The target was a bacterial hemerythrin, a member of a family of helical proteins known for binding oxygen at a two-iron center. Its site lay across neighboring helices and the loop residues beside them, combining charged groups, exposed backbone and nonpolar surface.

Target sequence: MYEKITPRSNPMPYFQWTGSLVIGIKTIDDQHKQLVEMLNNLNDTMEQSGQCPAPELVDRLKTYAAEHFHVEEGYMQAFAYPEFEAHKKEHEAFCDVVLSLGNSCADGSAHPAELLEFLKSWLTNHILDVDMKMGRFLEDHL

The starting design, a helical minibinder of 89 residues: SSEEERRKALLREVLADVEYIRDAIKRGEFNEGIKRYMEELKEGTYELGFLPYANIIQSAIQSFDEGEKEDVLIALRELIKALKAQIAQ

Computed backbone of the complex, before any changes:
């Protein structure tokens, strides 16, 4: 007996993972995928509530990002990556902005979409630029 | 310096433990006992102040929980190379 073909309802995620984001270092690529998944979860909750994501969810993303940055910085230091200081400054700037936007979101002075738009734009640009350069360097040493 | 030498000695201990775990998994010990060993090593590595390496071990534990034996081995090989590079400095 045949089954009727029905279109699947499979909405596109807010941040779509693609192979172009792959750095080539297993731990880093897994952590990047996890960050994208956490970002998509934050966006889904905001779309459903119309409000800023729960502080606990933002804190989990911030904590995970910091742990992930320590891994990248550990690899960069272990292999004496020449651009380590500039790369670390980008990590520090991200953490500062997420803290500021999270506070502004929570106190109502910023629109919830500002946090999500910052996270998506920053993560995309950071992976495709400075992380990709780091990955090419580390591949030559791993 | 003696502080640097002490730090490297501790890194060599972490390296030996990671190598043991990698070898055990290669021999087929992909079980709760080796997972507990990875968890203990993560906590000990964190307590020693080696935050990046503890976080890599945590990622390997996540791959273990997903049943991804080869992904665990890849993460451990990357960690071993990083530990060896750090010790060599």
């Amino acid at each position: 007996m045949y089954e009727k073909i029905t279109p699947r309802s499979n909405p596109m995620p807010y941040f779509q993972w693609t192979g172009s984001l792959v750095i080539g270092i297993k731990t880093i690529d897994d952590q990047h995928k996890q960050l994208v998944e956490m970002l998509n979860n934050l966006n889904d909750t905001m779309e459903q509530s119309g409000q800023c994501p729960a502080p606990e969810l933002v804190d989990r993303l911030k904590t995970y990002a910091a742990e992930h940055f320590h891994v990248e910085e550990g690899y960069m230091q272990a292999f004496a990556y020449p651009e380590f200081e500039a790369h670390k400054k980008e990590h520090e700037a991200f953490c500062d902005v997420v803290l500021s936007l999270g506070n502004s979101c929570a106190d109502g002075s910023a629109h919830p979409a500002e946090l999500l738009e910052f996270l998506k734009s920053w993560l995309t640009n950071h992976i495709l630029d400075v992380d990709m350069k780091m990955g090419r360097f580390l591949e030559d040493h791993l | 310096s003696s502080e640097e030498e002490r730090r490297k000695a501790l890194l060599r201990e972490v390296l030996a433990d990671v190598e043991y775990i990698r070898d055990a998994i290669k021999r087929g010990e992909f079980n709760e006992g080796i997972k507990r060993y990875m968890e203990e090593l993560k906590e000990g590595t964190y307590e020693l102040g080696f935050l990046p390496y503890a976080n890599i071990i945590q990622s390997a534990i996540q791959s273990f929980d997903e049943g991804e034996k080869e992904d665990v081995l890849i993460a451990l090989r990357e960690l071993i190379k990083a530990l060896k590079a750090q010790i060599a400095q």

All structures and binding effects described here were computed, and it would take experiments to confirm them.

In the starting model, the binder's third helix lay along the target's E67 to Y75, with binder I56 also reaching target T27. The fourth helix ran from the target's I25, K26 and T27 toward its A78, F79 and C-terminal L142. Each variant carried one edit to the binder and was compared with the current lead, the best design up to that point, which at first was the starting design.

T45A scored far below the starting design. Binder T45, in the second helix, had made no steady contact with the target, yet with alanine there the complex could no longer be modelled with confidence. The contacts did not explain this, although the threonine may have supported the binder's own structure.

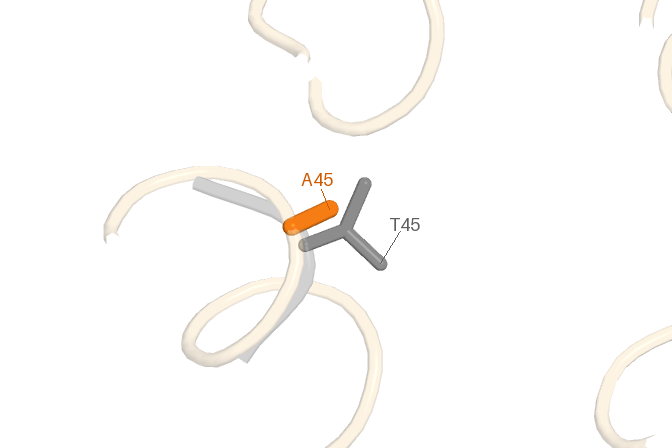
Close-up of T45A laid onto the earlier design's pose, with the old side chain gray and the new one orange; target residues, blue in the close-ups, are too distant to appear here. Here and below, any dashes link polar atoms that lie close in one sampled model; the description keeps to bonds found in a majority of the models.

P52I was predicted to weaken binding greatly. Binder P52, in the third helix, had rested against the target's H70 and G74, whereas the isoleucine variant found no reliable binding position. Glycine leaves a shallow, exposed patch on a helix, and a branched side chain may have fitted it less well than the compact proline ring.

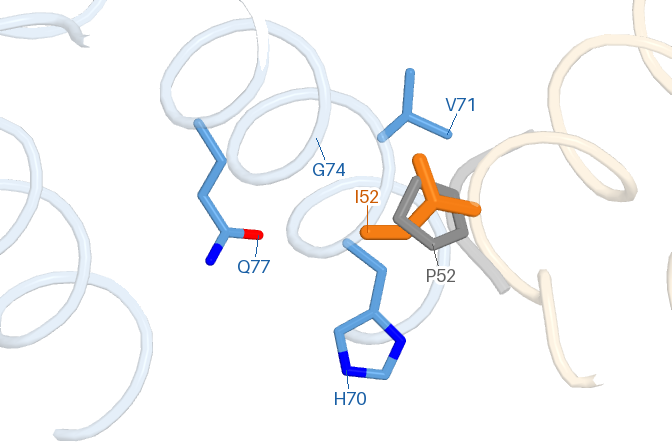
P52I shown with target residues H70, V71, G74 and Q77.

Q86N also fell far below the starting design in score. In the fourth helix, binder Q86 had lain against target A78, and shortening it by one methylene left the binding mode uncertain. Asparagine has less reach than glutamine and is less favorable in helices, and either difference could have contributed.

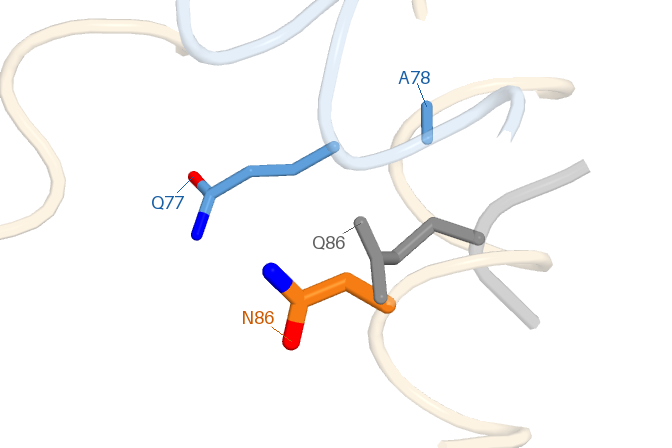
Q86N beside the target's Q77 and A78.

With P52K, predicted binding was much weaker. The proline's contacts with target H70 and G74 were given up, and no dependable arrangement replaced them. A flexible chain ending in a positive charge was probably a poor match for this largely nonpolar patch.

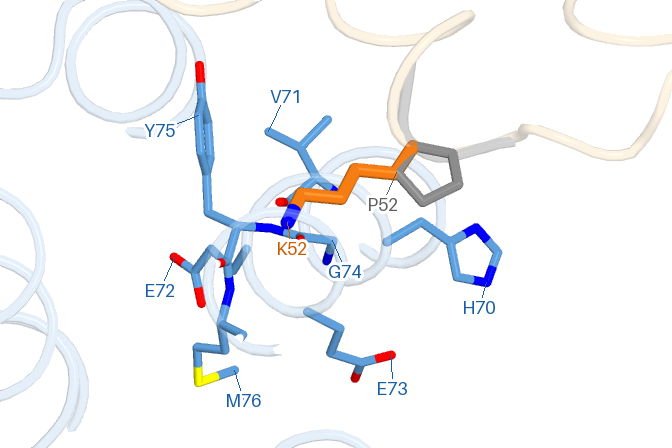
P52K laid onto the earlier design's pose, with the target stretch from H70 to M76.

A75V scored far below the starting design. Like the alanine it replaced in the fourth helix, the valine only grazed target T27. Elsewhere, binder P52 lost its packing against target H70, N55 against target E67, and I56 against target T27, while binder D71 came near the like charge of target D30. Valine branches close to the backbone, and it may have shifted the helix without offering a useful contact in return.

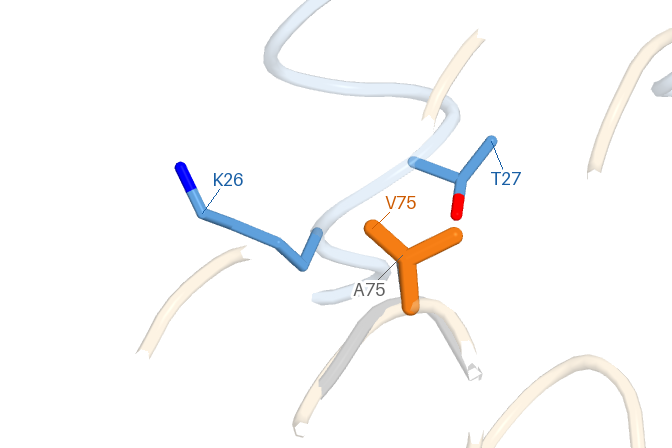
A75V near target residues K26 and T27.

P52F was predicted to strengthen binding and became the current lead. Where proline had touched the target's H70 and G74, phenylalanine covered V71, G74 and Y75. Binder N55 moved from target E67, giving up a backbone hydrogen bond, to target V71, and binder S59 gained packing and a hydrogen bond at target T27 as I56 lost contact with it. Since isoleucine and lysine had both fared badly here, the benefit probably came from a flat aromatic ring lying over the glycine and reaching its hydrophobic neighbors, rather than from bulk or the removal of proline alone.

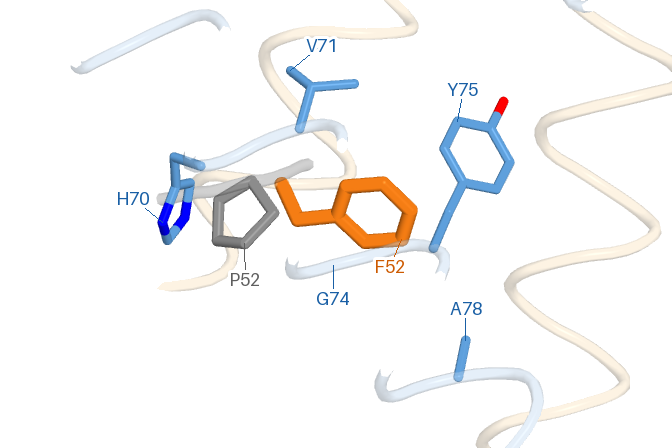
P52F with the target's H70, V71, G74, Y75 and A78.

E78F scored far below the new lead. Binder E78, in the fourth helix, had packed against the target's I25 and K26 and formed a hydrogen bond to the K26 backbone. With phenylalanine, no trustworthy model of the complex emerged. A carboxylate can accept hydrogen bonds from exposed backbone amides, and a ring in its place would likely have covered those groups without satisfying them.

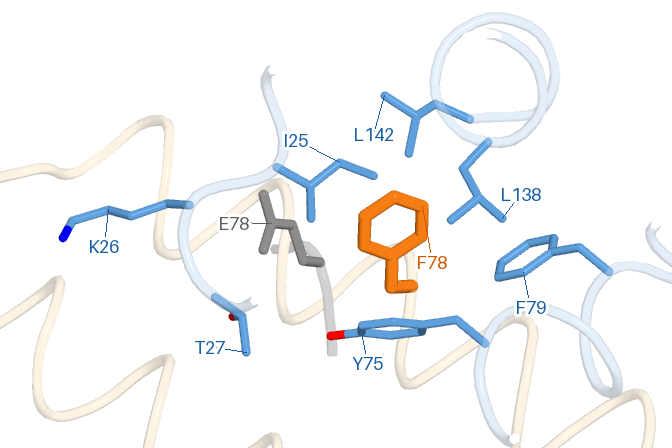
E78F among target residues including I25, K26, T27 and Y75.

A75K scored above the current lead and replaced it, carrying P52F forward. The alanine had scarcely reached target K26, but lysine lay along the target's K26, T27 and D30 and formed a salt bridge with D30. Binder E78 gained hydrogen bonds to the backbone and side chain of target T27, while binder S59 lost its contacts there. Binder D71 came close to target D30, as it had with A75V, but now a positive charge was nearby to offset the repulsion. Unlike valine, lysine was long and unbranched, which plausibly let it reach the acid without crowding the interface.

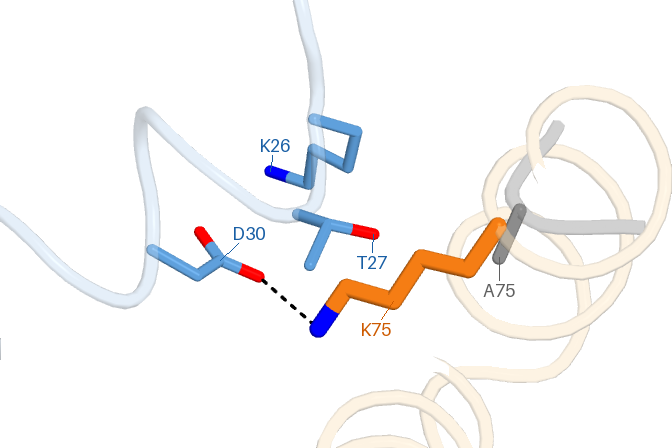
A75K alongside target residues K26, T27 and D30.

R77H left predicted binding essentially unchanged and was not kept. In the fourth helix, histidine made a hydrogen bond to the backbone of target L142, just as arginine had. This contact with the target's chain end apparently did not require arginine's length or full charge.

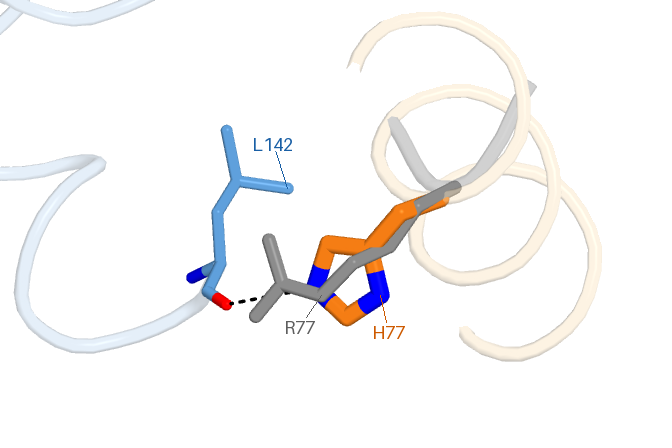
R77H next to target L142.

K81Q scored about level with the current lead, which stayed in place. Glutamine packed against target L142 as the lysine had, one helical turn beyond binder R77, suggesting that the charge mattered little. Binder K75 lost its packing against the target's T27 and D30, though not its salt bridge, at no evident cost.

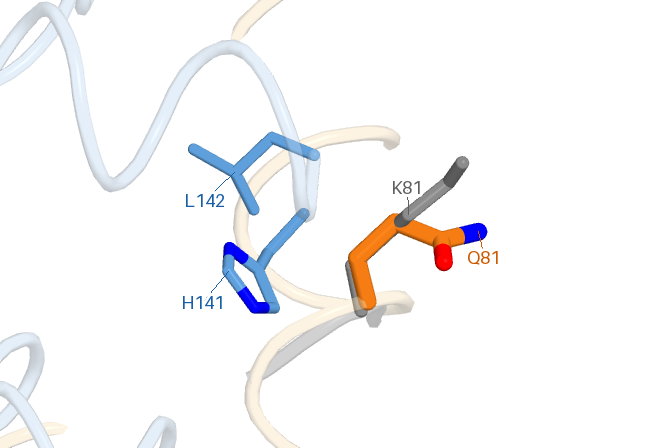
K81Q with the target's H141 and L142.

For N55F the prediction was stronger binding, and the edit joined P52F and A75K in the current lead. Binder N55 had been resting on target V71, whereas phenylalanine packed against the target's E67 and H70. One turn along the third helix from F52, this second ring probably extended the buried surface, since both a histidine ring and the methylenes of a glutamate offer faces for packing.

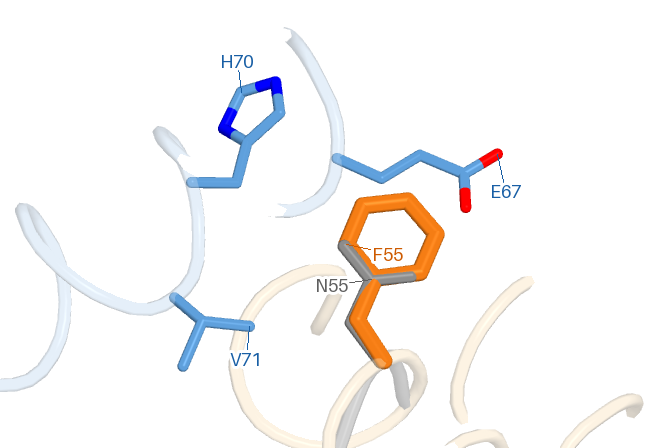
N55F with target residues E67, H70 and V71.

Q89N made no clear difference to the score and was set aside. Binder Q89, at the C terminus, had formed a hydrogen bond to the backbone of target A78, and the shorter asparagine kept no lasting contact. A bond at a flexible, solvent-exposed chain end may have been worth little more than the bonds to water that could replace it.

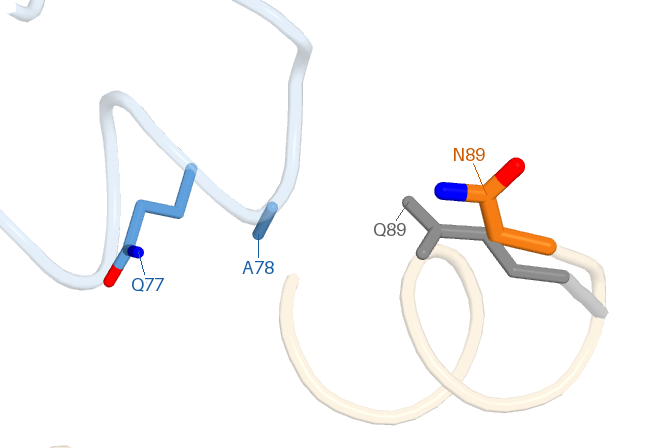
Q89N near the target's Q77 and A78.

With K81N, predicted binding stayed about the same, and lysine was retained. Asparagine preserved both the packing against target L142 and the hydrogen bond that K81 made to its backbone in this lead. Binder R77 also regained a bond to that backbone. Together with K81Q, this suggested that polar side chains of differing length and charge could serve at position 81.

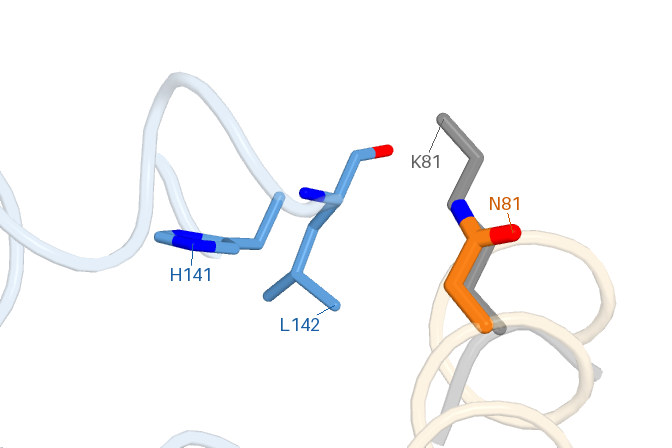
K81N beside target residues H141 and L142.

K75R was predicted to weaken binding sharply. Arginine kept the salt bridge with target D30 and the packing against K26, and it formed a hydrogen bond to T27. However, it no longer packed on T27 or D30, and its charge sat close to that of target K26. Binder E78 also lost its hydrogen bonds to target T27. The broad guanidinium group seemed to disturb a polar network that accommodated the slimmer lysine, so a positive charge alone was not enough.

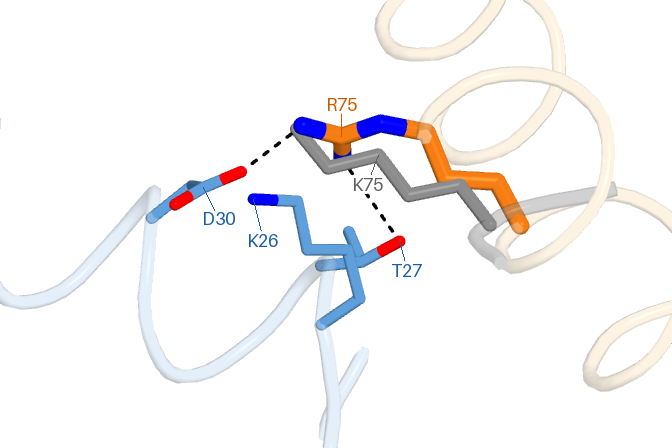
K75R with the target's K26, T27 and D30.

D71V scored far below the current lead. Binder D71, in the fourth helix, had packed against target K26 and formed a salt bridge with it, while lying near target D30. Valine removed that possible repulsion along with the salt bridge, and the binder could no longer be placed confidently. The pairing with K26 presumably outweighed the cost of the neighboring acid.

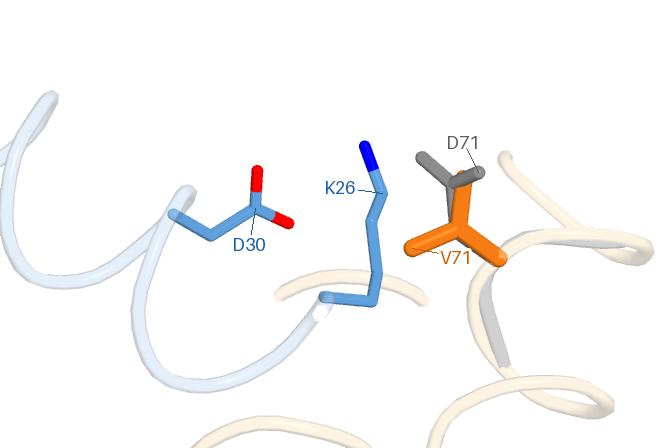
D71V laid onto the earlier design's pose, with target residues K26 and D30.

Q86I scored on a par with the current lead and was not adopted. By this stage binder Q86 made only glancing contact with target A78, and isoleucine packed against it more fully without evident benefit. Tolerance of isoleucine suggested that the amide was dispensable, although the earlier Q86N result, obtained in a different background, showed that the position could not be changed freely.

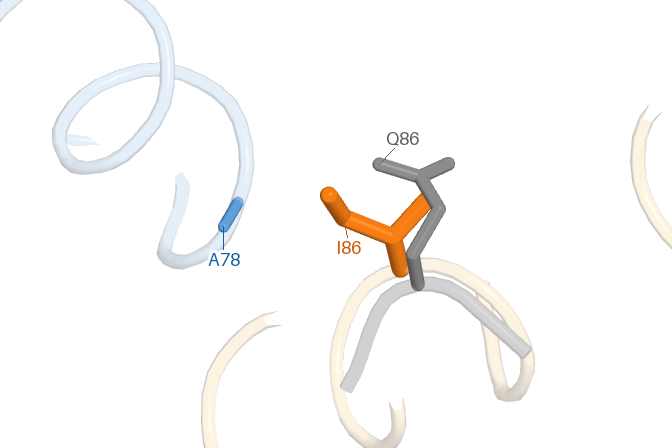
Q86I next to target A78.

The best design overall was P52F/N55F/A75K, which scored far above the starting design and had a confidently predicted interface.

Its sequence: SSEEERRKALLREVLADVEYIRDAIKRGEFNEGIKRYMEELKEGTYELGFLFYAFIIQSAIQSFDEGEKEDVLIKLRELIKALKAQIAQ

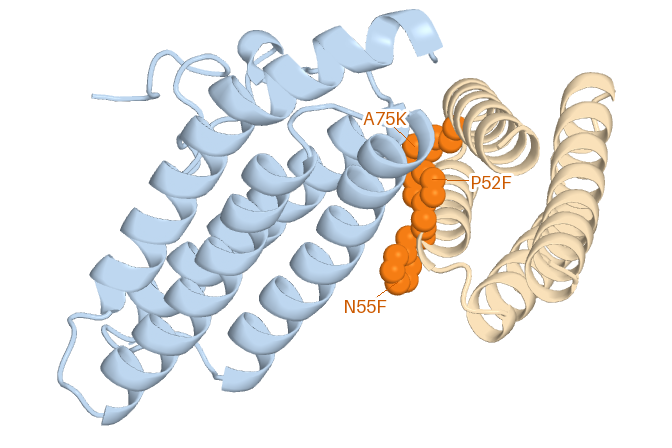
The whole final complex, with the target pale blue, the binder pale orange and the side chains that differ from the start as orange spheres.

Taken together, the predictions favored a binder with an aromatic face and a precisely arranged polar face. On the third helix, they favored phenylalanine at 52 over the target's V71, G74 and Y75, and at 55 against its E67 and H70, flanked by the nonpolar binder residues L51 and I56. On the fourth helix, they favored aspartate at 71 paired with target K26, lysine at 75 paired with target D30, and glutamate at 78 hydrogen-bonded to target K26 and T27, with binder I74 packing against target K26. Binder positions 77, 81 and 89 accepted the polar replacements tried, without predicted gain.

The predictions argued against isoleucine or lysine at binder position 52, valine or arginine at 75, and hydrophobic replacement of the acids at 71 and 78. They also called for caution with T45A and Q86N, small edits away from the center of the interface that nonetheless carried large predicted penalties.